An antibody Fv against a bacterial nucleotide pyrophosphohydrolase

This site on a bacterial nucleotide pyrophosphohydrolase posed a problem of mixed chemistry. Its helices placed carboxylates beside small hydrophobic side chains, and its loops added an arginine, a proline and accessible backbone. A binder had to cover the greasy patches without stranding the polar groups. All structures and effects on binding described here came from prediction, and none was measured.

The target sequence: MRRELDALLAFHRAMNSYIAERPTARLPEDVAAVRLALLEEELQEYREALAAGDLATIADALTDLLYVLLGTFVSHGLQDVAEALFDEVHRSNMTKRGPDGQVLYREDGKVLKPPTYEPPDLRRVLAEGRSQP

The starting Fv: VH: EVQLQESGPSLVKPSQTLSLTCSVTGDSLSSILWSWIRKFPGNKLEYMGYILSRGTTKYHPSLKSRISITRDTSKNQYYLQLNSVTTEDTATYYCASGPLNVWGAGTTVTVSS VL: DIVLTQSPATLSVTPGDSVSLSCRASQSVDKSVHWYQQKSHESPRLLIKYASQLESGIPSRFSGSGSGTDFTLSINSVETEDFGMYFCQQSWEFPFTFGGGTKLEIK

Antibody residues are marked HC (heavy chain) or LC (light chain) and numbered sequentially along each chain; unmarked residues are the target's. Each mutant was built on the incumbent, the best design up to that point.

The first mutant combined HC L33F, HC R54S and LC Y50H. HC L33 had rested on V34, and HC R54 along E40, E41 and Q44, while LC Y50 had packed against Y18, P28 and V31 and hydrogen-bonded to D30. The mutant was predicted to bind about as avidly as the incumbent, which stayed. The phenylalanine reached D30 as well as V34, the serine hydrogen-bonded to E40, and the histidine only grazed Y18. Either the lost contacts were dispensable or the new ones compensated.

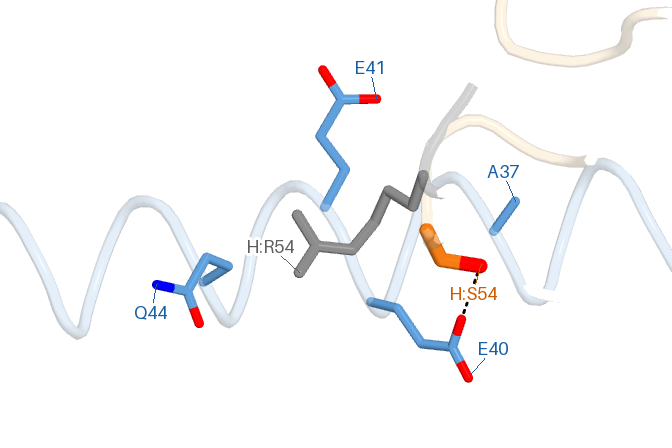
HC R54S beside E40, E41 and Q44, with the old side chain gray, the new one orange and target residues blue. These views use one predicted model apiece and draw its polar contacts as dashes; the text goes by what most predictions agree on, which may be fewer bonds.

Next came HC L52I, LC W92D and LC E93Q. HC L52 had touched A33 and A37. In CDR-L3, LC W92 had covered R26, L27 and P28, its backbone bonded to that of E29, and LC E93 had formed a salt bridge with R26. This binder was expected to bind far less avidly and was dropped. The aspartate took over the bridge to R26 and kept the backbone bond, but the tryptophan's packing vanished. The glutamine made only glancing contact, the isoleucine lost A33, and LC K31 parted from E21. A charge pair was probably a poor exchange for a broad aromatic surface.

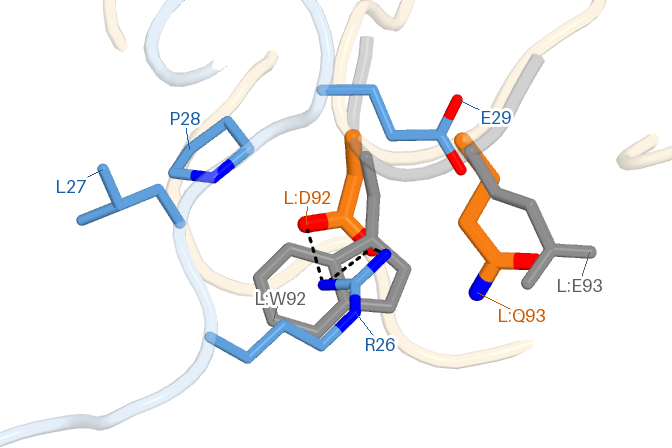
LC W92D and E93Q with R26, L27, P28 and E29.

LC Y50F and W92F changed the aromatics that shared P28, the tyrosine also bonding to D30. With both adopted, predicted binding became much looser, and the pair was discarded. No reliable pose emerged, so the loss of a hydroxyl and the shrinking of a ring system could not be weighed separately.

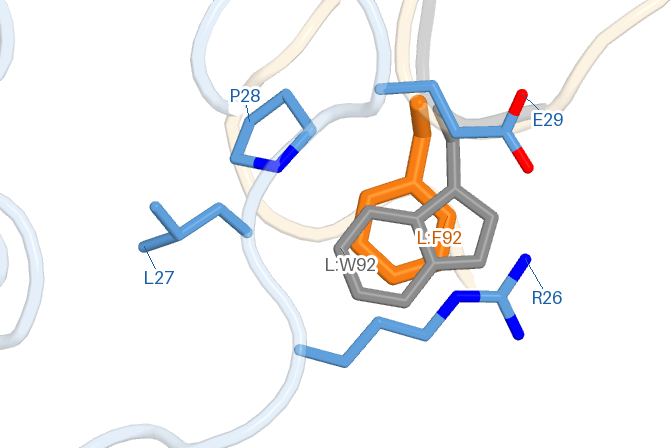
LC W92F with the stretch from R26 to E29.

LC S32D, Y50N and F96Y altered a serine lying on P28, the tyrosine spanning Y18, P28, D30 and V31, and a phenylalanine against E29 and D30. The modelled interaction was badly undermined, and the incumbent remained. The antibody could not be placed with confidence. An added carboxylate near an already acidic patch was one plausible liability.

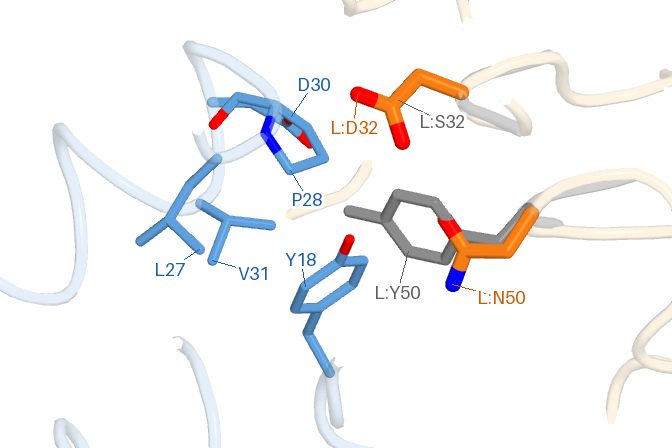
LC Y50N and S32D, laid onto the earlier design's pose, with Y18, P28, D30 and V31.

Another mutant carried HC L33W, HC S53I and LC S91A. HC L33 had touched V34, and HC S53 had brushed E41. LC S91 had packed against and hydrogen-bonded to D30, with a backbone bond to E29. The computed verdict was a heavy loss, and nothing was kept. Alanine offers D30 no side-chain donor, but without a dependable pose the bulkier HC residues were suspects too.

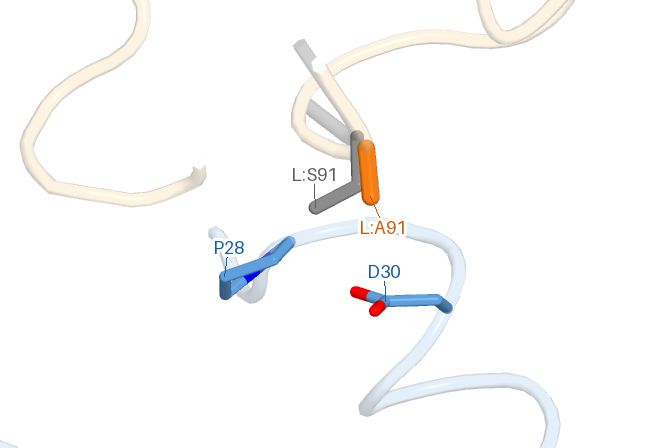
LC S91A near P28 and D30.

LC K31R and K49R exchanged a CDR-L1 lysine paired with E21 and a framework lysine that lay against N16 and bonded to its backbone. When they were introduced, predicted binding improved, and this mutant became the incumbent. LC R31 kept the salt bridge, packed on E21 and reached the backbone of I19. LC R49 held the lysine's contacts, while LC Q53 and the backbone of LC L54 gained hydrogen bonds to N16. The guanidinium group, with its spread of donors, seemed well suited to this loop, though neither arginine was tested alone.

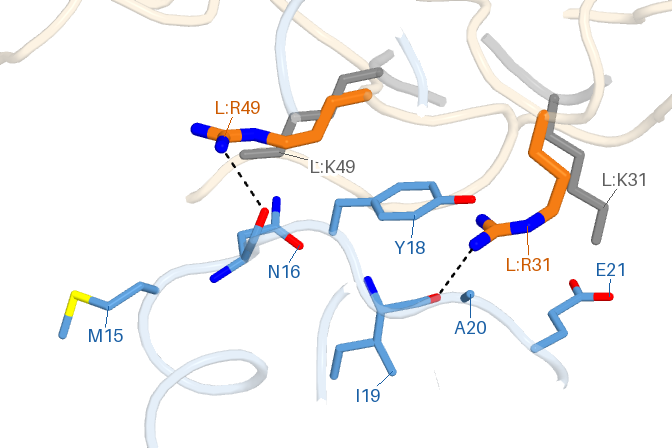
LC K31R and K49R with N16, I19 and E21.

LC R49F, S91A and F96E followed, replacing the arginine on N16 and the serine and phenylalanine at E29 and D30. The mutant was predicted to bind far less avidly and was set aside. Its pose was too uncertain to read. Removing donors while putting a glutamate beside two target acids offered a likely explanation.

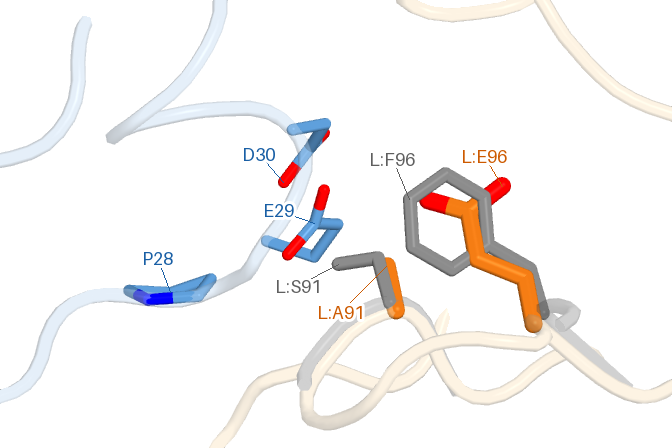
LC S91A and F96E with P28, E29 and D30.

LC E55S and W92L changed a glutamate at the fringe of N16 and the tryptophan over R26, L27 and P28. This binder was expected to hold the target much less avidly, so the incumbent stood. The serine made no lasting contact, and the leucine kept the E29 backbone bond but packed only on R26. LC Y50 also lost D30 and V31, and LC R49 its packing on N16. Hydrophobicity alone apparently could not replace the indole's reach.

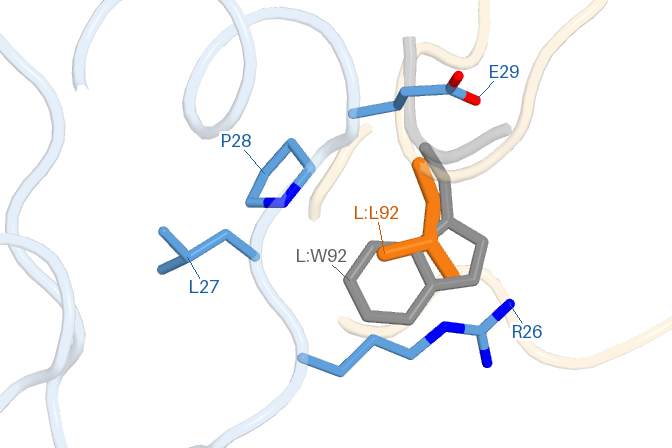
LC W92L with R26, L27, P28 and E29.

HC L33A, LC Y50D and LC F96P replaced the leucine on V34, the tyrosine on Y18, D30 and V31, and the phenylalanine on E29 and D30. With these in place, modelled binding loosened sharply, and none was retained. No trustworthy pose was found. All three side chains had shrunk, and the aspartate may also have repelled D30.

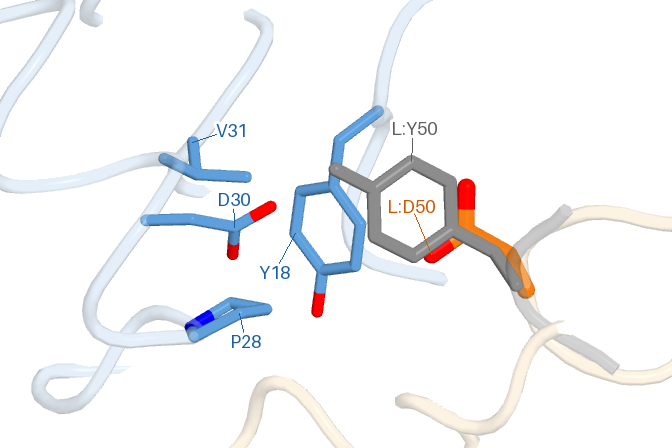
LC Y50D, laid onto the earlier design's pose, with Y18, P28, D30 and V31.

HC I32V, L33I and S53T involved the isoleucine on V34 and L38, the leucine on V34 and the serine skirting E41. The predicted interaction was essentially preserved, leaving the incumbent in place. Each new residue kept its predecessor's contacts, suggesting that this helical face accepted modest changes of shape.

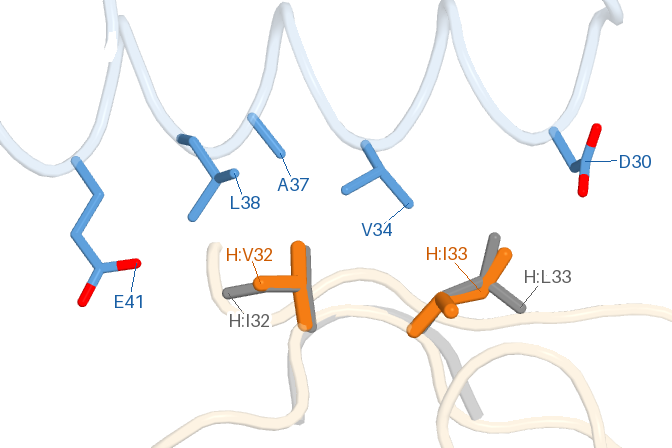
HC I32V and L33I with V34, A37 and L38.

Then came HC R54F, LC L54W and LC S91R. The arginine had lain along E40, E41 and Q44, the leucine had bonded to N16 through its backbone, and the serine had engaged E29 and D30. The computed verdict was neutral, and the incumbent was kept. The phenylalanine packed on E41 and Q44, and the tryptophan retained the backbone bond. LC R91 formed a salt bridge with D30, but LC Y50 lost its bond to that residue and LC Q53 its bond to the N16 backbone, so gains and losses may have cancelled.

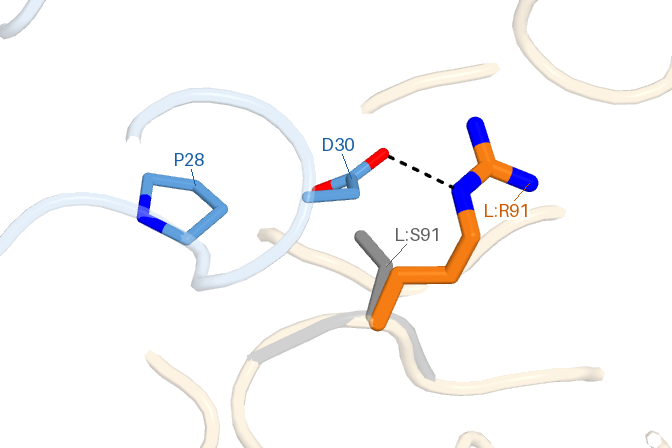
LC S91R near P28 and D30.

HC S53G, HC R54K and LC E93D changed the serine near E41, the arginine along E40, E41 and Q44, and the glutamate paired with R26. Predicted binding held roughly steady, and again the incumbent stayed. The glycine and lysine largely let go of the target, suggesting that these positions contributed little. The aspartate kept the bridge to R26 but sat close to the like charge of E29. HC I32 gained packing on A37, and LC W92 a backbone bond to R26.

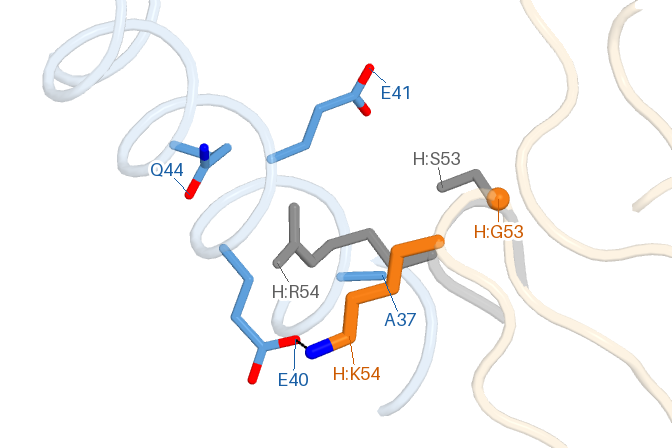
HC R54K and S53G with E40, E41 and Q44.

LC S32A, L54Q and S91T altered the serine on P28, the leucine whose backbone met N16, and the serine at E29 and D30. The mutant was predicted to bind more avidly and became the incumbent. All three positions kept their contacts, and LC Q53 gained a bond to the S17 backbone. Alanine may have suited the nonpolar proline ring, and threonine added bulk while keeping a hydroxyl for D30, but the contacts did not single out a cause.

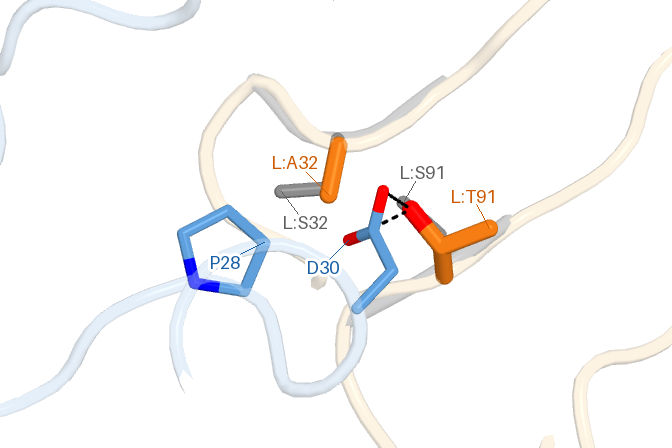
LC S91T and S32A with P28 and D30.

HC I32R, LC T91R and LC W92F replaced the isoleucine on V34 and L38, the threonine at E29 and D30, and the tryptophan over R26, L27 and P28. This binder was expected to bind far less avidly and was not kept. The arginines preserved the packing and formed salt bridges, HC R32 with E41 and LC R91 with D30, but the phenylalanine fell short of P28. Since LC R91 had been tolerated in another combination, suspicion fell on the smaller ring, although HC R32 was not cleared.

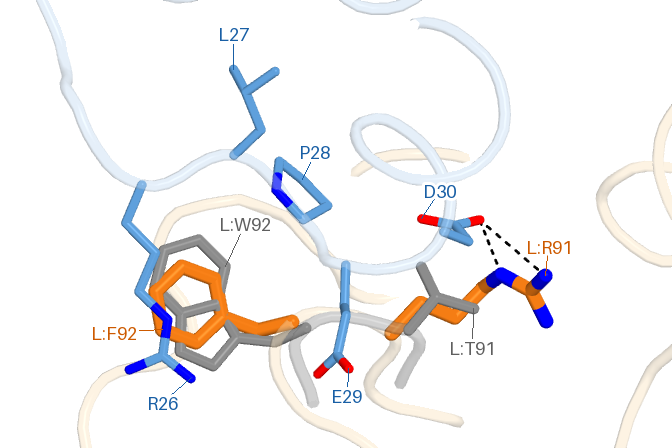
LC W92F and T91R with R26, L27, P28, E29 and D30.

The best design therefore carried LC K31R, S32A, K49R, L54Q and S91T with an unchanged HC. It was predicted to bind far better than the start, with moderate confidence in the modelled interface.

Its sequence: VH: EVQLQESGPSLVKPSQTLSLTCSVTGDSLSSILWSWIRKFPGNKLEYMGYILSRGTTKYHPSLKSRISITRDTSKNQYYLQLNSVTTEDTATYYCASGPLNVWGAGTTVTVSS VL: DIVLTQSPATLSVTPGDSVSLSCRASQSVDRAVHWYQQKSHESPRLLIRYASQQESGIPSRFSGSGSGTDFTLSINSVETEDFGMYFCQQTWEFPFTFGGGTKLEIK

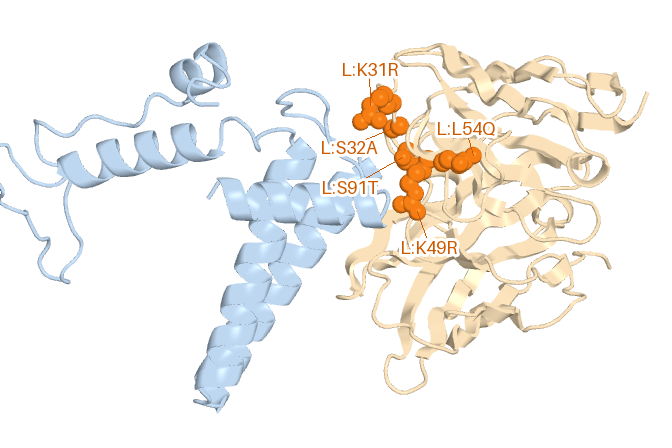
The final complex, target pale blue and binder pale orange, with side chains that differ from the start as orange spheres.

Overall, the predictions favored an interface carried by the LC, with tryptophan at LC 92 covering R26, L27 and P28. Every mutant lacking it fared much worse, although each carried other substitutions. Around E29 and D30 they favored a small hydroxyl residue at LC 91, phenylalanine at LC 96 and tyrosine at LC 50, where histidine was tolerated in one combination. They also favored arginines at LC 31 and 49 for the loop from N16 to E21, alanine at LC 32 on P28, and an acid at LC 93 facing R26. Medium-sized hydrophobic residues at HC 32 and 33 suited V34 and L38, while HC 54 was permissive. The predictions argued against placing acids near E29 and D30, leaving LC 91 without a side-chain donor, and giving up aromatic coverage of P28 even when salt bridges were gained.